The starting design was a nanobody directed at a CARD domain-containing protein from the fish genus Oryzias. It sat against a largely helical patch, using all three of its binding loops (CDRs) and part of its framework.

Target sequence: MSAKKALKKCLQSLSSDEFNAFISELLDREGEPRVYKNQVEGKGVIEVTNVMVNVFSERNVLSVAVEVLREANLGGFADQLAASAPVSAPVPAPVASGPAPSNPAPSPGGSLSAKEFVEKYKMELIKRLTDTDPLFDLLLHHKVLSGHSYSEFKALPTDRGRMSKLLMGPYLKSKATCEIFYNFLKEEQPFLIDELLEN

Starting design: QLQLVESGGGLVQPGGSLRLSCEASGFTVRGSSVYWYRQAPGKQRELVAFIYRSGKKSYADSVKGRFTISRDNAKNTVYLQMNSLRPEDTAIYYCAKYAYGREGSKFYWGKGTPVTVSS

All structures and effects described here came from computation, not experiment. Residues are numbered sequentially along each chain, without an antibody numbering scheme.

The patch was acidic in several places. Binder Ser33 and Tyr35 hydrogen-bonded to target Glu188, Arg53 and Ser54 to target Glu187, and Tyr37 to target Asp137. In CDR3, binder Tyr98 and Phe107 lay against target Pro134, and Tyr100 against target Pro190 and Phe191. Each design was made from the best one so far, called the template.

Mutating binder Ser33 to Gly and Ser54 to Asp gave a design predicted to bind far worse than the template. It could not be placed reliably. Both serines had bonded to target glutamates, so losing one hydroxyl and putting a negative charge beside target Glu187 were plausible causes.

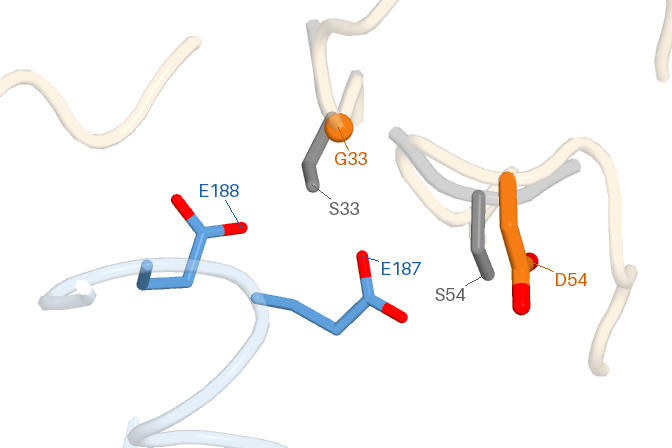
Ser33 to Gly and Ser54 to Asp are overlaid on the template pose near target Glu187 and Glu188, with old side chains gray, new ones orange and target residues blue. In every panel, a dashed line is a polar contact in that particular model; the text goes by what most predictions agree on, which may be fewer bonds.

Following Ser33 to Ala, again with Ser54 to Asp, predicted binding was greatly reduced. Once more no dependable pose emerged. The shared aspartate suggested charge repulsion, although both designs also lacked the Ser33 hydroxyl.

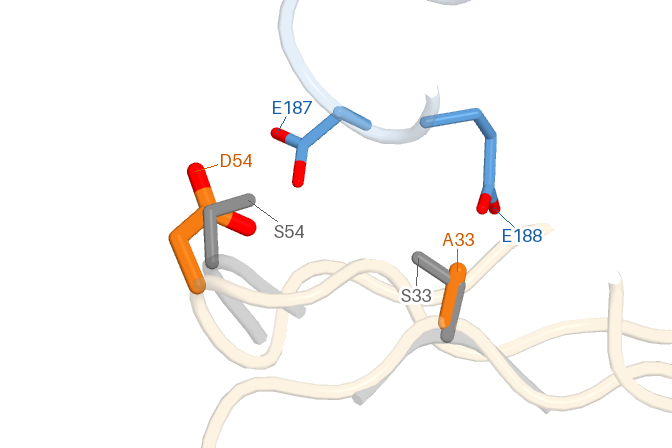
Ser33 to Ala and Ser54 to Asp are overlaid near target Glu187 and Glu188.

When Ser58 to Phe and Tyr59 to Ala were made, modelled recognition deteriorated. The phenylalanine lay against target His141 and His142 but could not keep the serine's hydrogen bond to His141. The pose shifted and binder Leu47 left that histidine, which position 59 only grazed before and after.

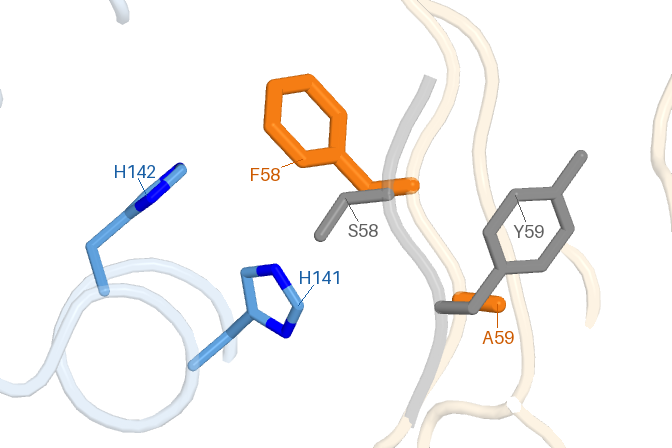
Ser58 to Phe and Tyr59 to Ala are shown with target His141 and His142.

What Tyr52 to Arg produced was far weaker predicted binding. The tyrosine had rested on target Leu138 and Glu187, and its replacement left no trustworthy pose. Despite the nearby acid, this spot apparently suited a ring better than a flexible positive charge.

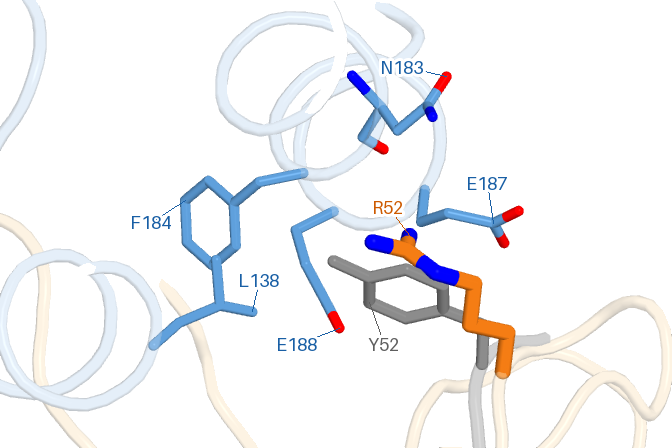
Tyr52 to Arg is overlaid near target Leu138, Phe184 and Glu187.

According to the prediction, the design with Ser32 to Gly, Tyr52 to Trp and Gly101 to Arg bound better, and it became the template. Tryptophan kept the tyrosine's contacts and extended to target Asn183 and Phe184. Position 32 had no stable partner, while Arg101 brushed target Ser15 and Glu18. In the shifted pose, binder Ser33 settled against target Glu187 and Ser54 lost its bonds there. The larger ring probably helped, but it was not tested alone.

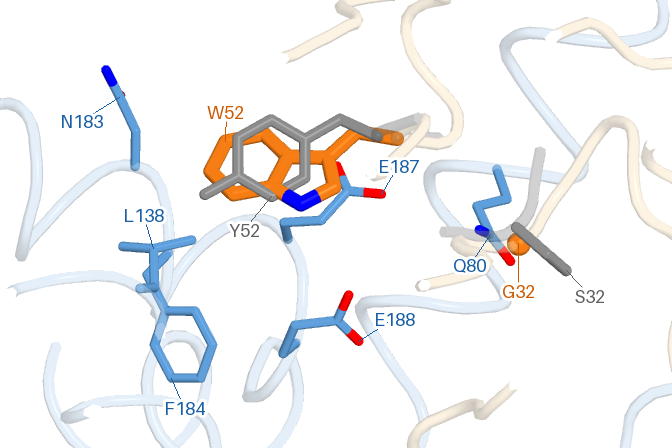
Tyr52 to Trp and Ser32 to Gly are shown with target Leu138, Asn183, Phe184 and Glu187.

Following Arg53 to Ile and Lys97 to Arg, computed binding fell sharply, with no reliable pose. Lys97 had scarcely reached target Glu188, whereas Arg53 had formed a salt bridge with target Glu187 and hydrogen bonds to the target backbone at Lys186 and Glu187. An isoleucine side chain can do neither, making it the likelier cause.

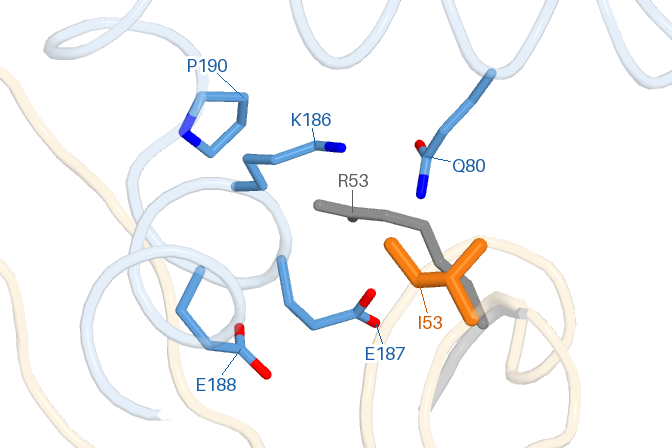
Arg53 to Ile is overlaid near target Lys186, Glu187 and Glu188.

With Arg53 to Gln, Gly104 to Arg and Ser105 to Val, predicted recognition deteriorated severely, and the pose was uncertain. Positions 104 and 105 had only skimmed the target around Thr130. Glutamine can hydrogen-bond but cannot form a salt bridge, hinting that the charge at position 53 mattered.

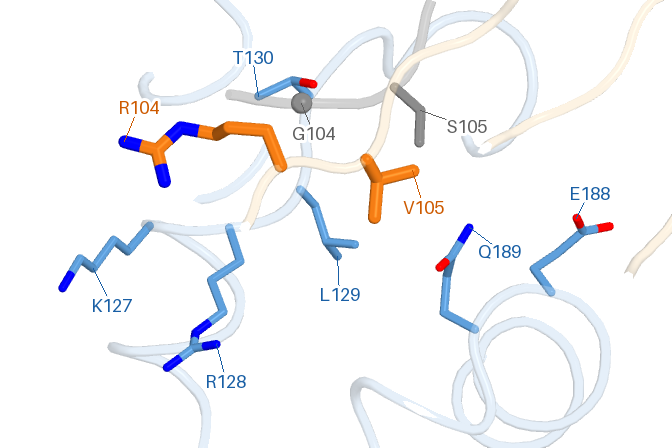
Ser105 to Val and Gly104 to Arg are shown with target Arg128, Thr130 and Gln189.

Gly31 to Thr with Arg101 to Gly produced weaker modelled binding. Thr31 gained faint contacts with target Glu67 and Glu71, and position 101 traded its own for one with target Glu32. The binder moved and its Ser33 stopped resting on target Glu187, but these small changes offered no clear explanation.

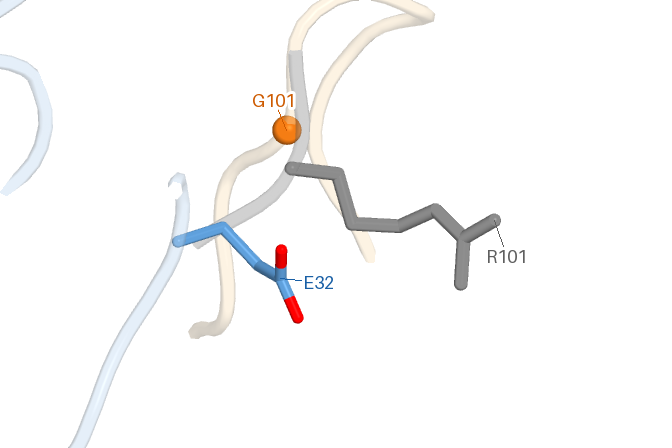
Arg101 to Gly is shown with target Glu32.

The design with Gly31 to Asp and Ser33 to Ala was predicted to bind far worse than the template. In a shifted pose, Ala33 stayed against target Glu187 and bonded to it through the backbone, but the serine's bond to target Glu188 was gone. Asp31 found no partner. Either the missing hydroxyl or the added negative charge could have been responsible.

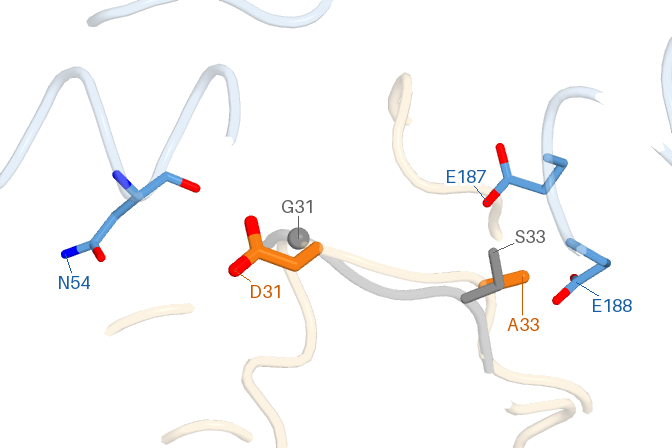
Ser33 to Ala and Gly31 to Asp are shown with target Asn54, Glu187 and Glu188.

Following Tyr100 to Val, predicted binding was greatly enhanced, and this design became the template. In the preceding template the tyrosine had leaned only on target Phe191, whereas valine nestled against target Glu188, Pro190 and Phe191. Binder Ser58 lost its packing against target His141, yet the design still gained. This mutation came alone and so earned the credit: a compact, branched side chain seemed to fit better than a long ring.

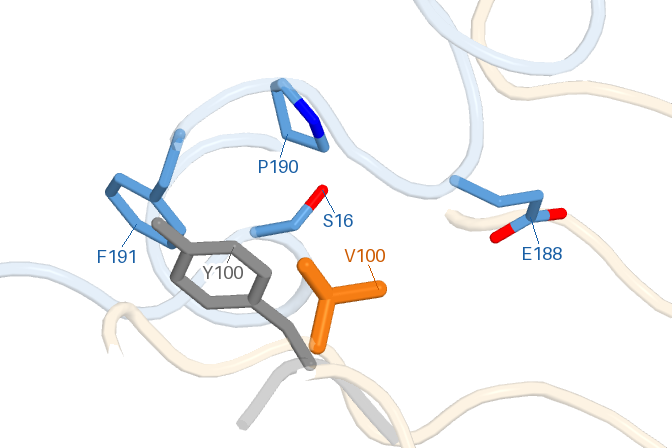
Tyr100 to Val is shown with target Glu188, Pro190 and Phe191.

When Gly31 to Ile and Glu103 to Arg were made, modelled recognition improved, and both entered the template. Neither position held a lasting contact before or after. The pose shifted, restoring binder Ser58's packing against target His141 and breaking Ser33's bond to target Glu188, which was evidently dispensable. A more positive binder may have suited the acidic patch, but the contacts did not establish this.

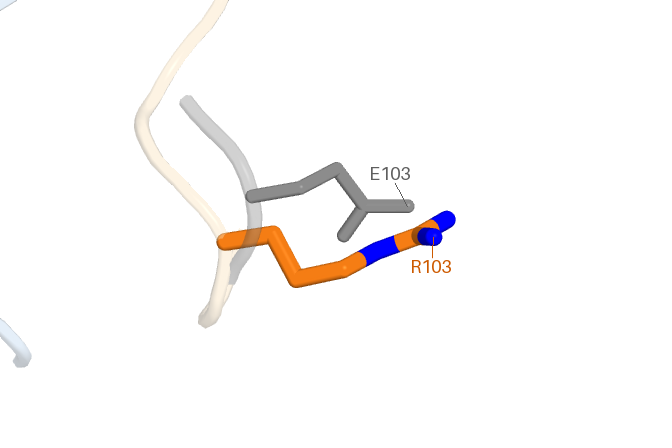
Glu103 to Arg is shown, with no target residue near enough to draw.

Ser58 to Tyr, Tyr98 to His and Arg102 to Ile together produced far weaker predicted binding and no credible pose. Tyr98 had bonded to the backbone of target Asp131 while lying against target Pro134, Phe184 and Glu188, a span the shorter histidine would struggle to cover. However, Ser58 had bonded to target His141 and Arg102 had rested on target Phe191, so any of the three could have contributed.

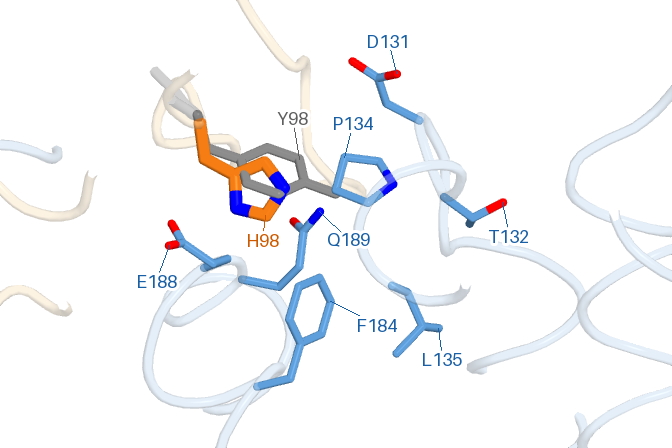
Tyr98 to His is overlaid near target Asp131, Pro134, Phe184 and Glu188.

According to the prediction, the design with Arg30 to Ser, Tyr59 to Asp and Phe107 to Glu bound far worse. Binder Arg30 had hydrogen-bonded to the backbone of target Asp28, Arg29 and Glu30, and serine held none of them. Glu107 gave up the phenylalanine's contacts with target Asp131 and Pro134 and sat near target Asp133, where repulsion was likely. Position 59 remained peripheral, and binder Tyr98 lost most of its contacts as the pose moved.

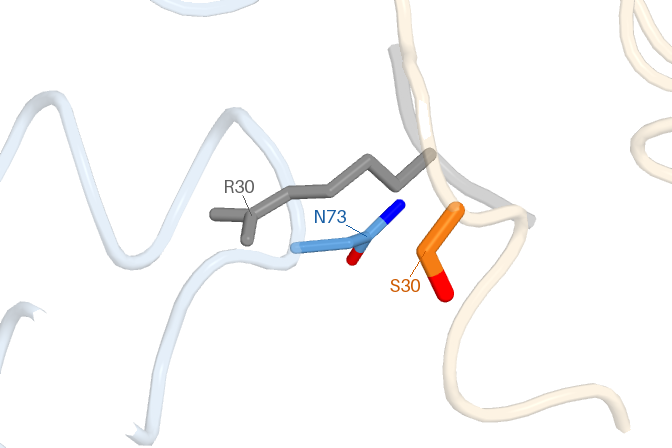
Arg30 to Ser is shown with target Asn73.

Following Thr28 to Pro and Gly32 to Ser, computed binding was greatly reduced. Position 28 lost a glancing contact with target Arg29, position 32 still had no partner, and binder Ser33 regained its bond to target Glu188 in a shifted pose. These contacts did not explain the drop, though the rigid proline may have distorted CDR1.

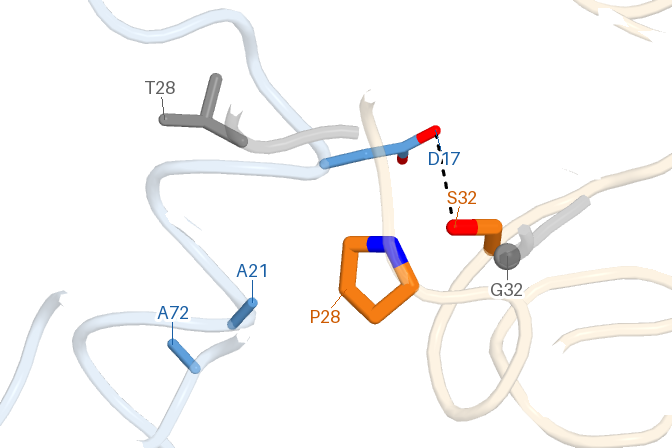
Thr28 to Pro and Gly32 to Ser are shown with target Asp17, Ala21 and Ala72.

With Phe27 to Trp and Gly32 to His, predicted recognition continued essentially unaltered, and the template was retained. The pose shifted and Trp27 gained a contact with target Arg70, without net benefit. His32 made no stable contact, and its tolerance suggested that glycine was not essential there.

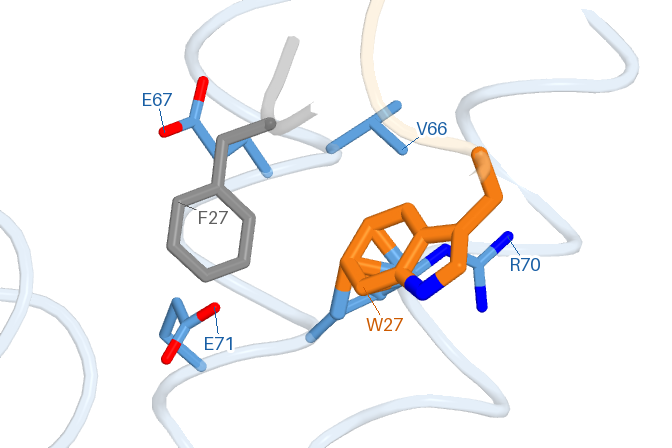
Phe27 to Trp is shown with target Val66, Glu67, Arg70 and Glu71.

What Tyr98 to Ser, Arg102 to Leu and Phe107 to Tyr produced was weaker predicted binding. Ser98 bonded to target Glu188 but lost the ring's broad packing, and Leu102 only grazed target Phe191. Tyr107 stayed on target Pro134, yet neither it nor Ser98 bonded to target Asp131. The shifted pose added bonds from the binder backbone to target His141 and Gln189, apparently too little to compensate.

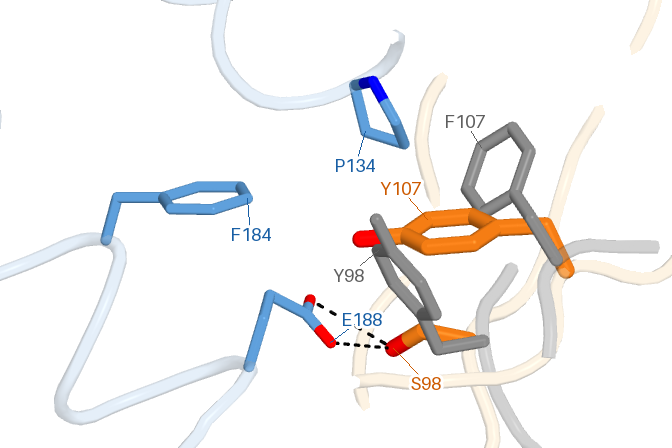
Tyr98 to Ser and Phe107 to Tyr are shown with target Pro134, Phe184 and Glu188.

The best design therefore carried Gly31 to Ile, Ser32 to Gly, Tyr52 to Trp, Tyr100 to Val, Gly101 to Arg and Glu103 to Arg. It was predicted to bind far better than the start, through a confidently modelled interface.

Final design: QLQLVESGGGLVQPGGSLRLSCEASGFTVRIGSVYWYRQAPGKQRELVAFIWRSGKKSYADSVKGRFTISRDNAKNTVYLQMNSLRPEDTAIYYCAKYAVRRRGSKFYWGKGTPVTVSS

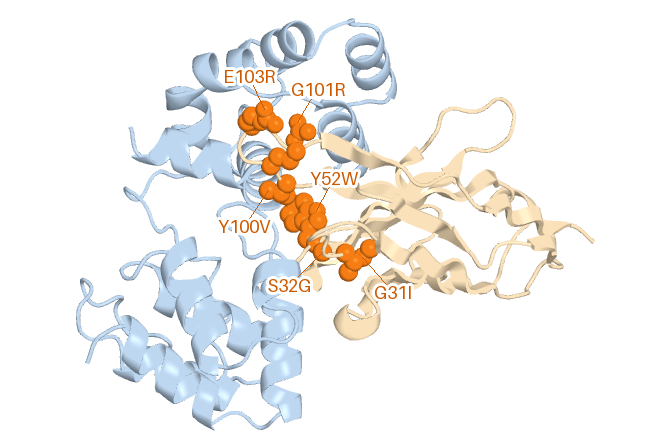
The whole final complex is shown with the target pale blue, the binder pale orange and the side chains that differ from the start as orange spheres.

Overall, the predictions favored a binder that met the target's acids with hydrogen-bond donors and fitted closely over the nonpolar surface beside them. Binder Ser33 and the positive Arg53 held target Glu187, Tyr35 held target Glu188, and Tyr37 held target Asp137. Elsewhere, the long Arg30 reached the target backbone, the small Ser58 bonded to target His141, and Asp61 paired with target Lys143. Aromatic rings at binder positions 50, 52, 98 and 107 covered target Pro134, Leu138 and Phe184, while position 100 did better with compact valine against target Pro190 and Phe191.

The predictions disfavored arginine at binder position 52. Less certainly, because these mutations came in groups, they also disfavored acids at 31, 54 or 107, bulky rings at 58, proline at 28, and replacing Arg30, Ser33, Arg53 or Tyr98.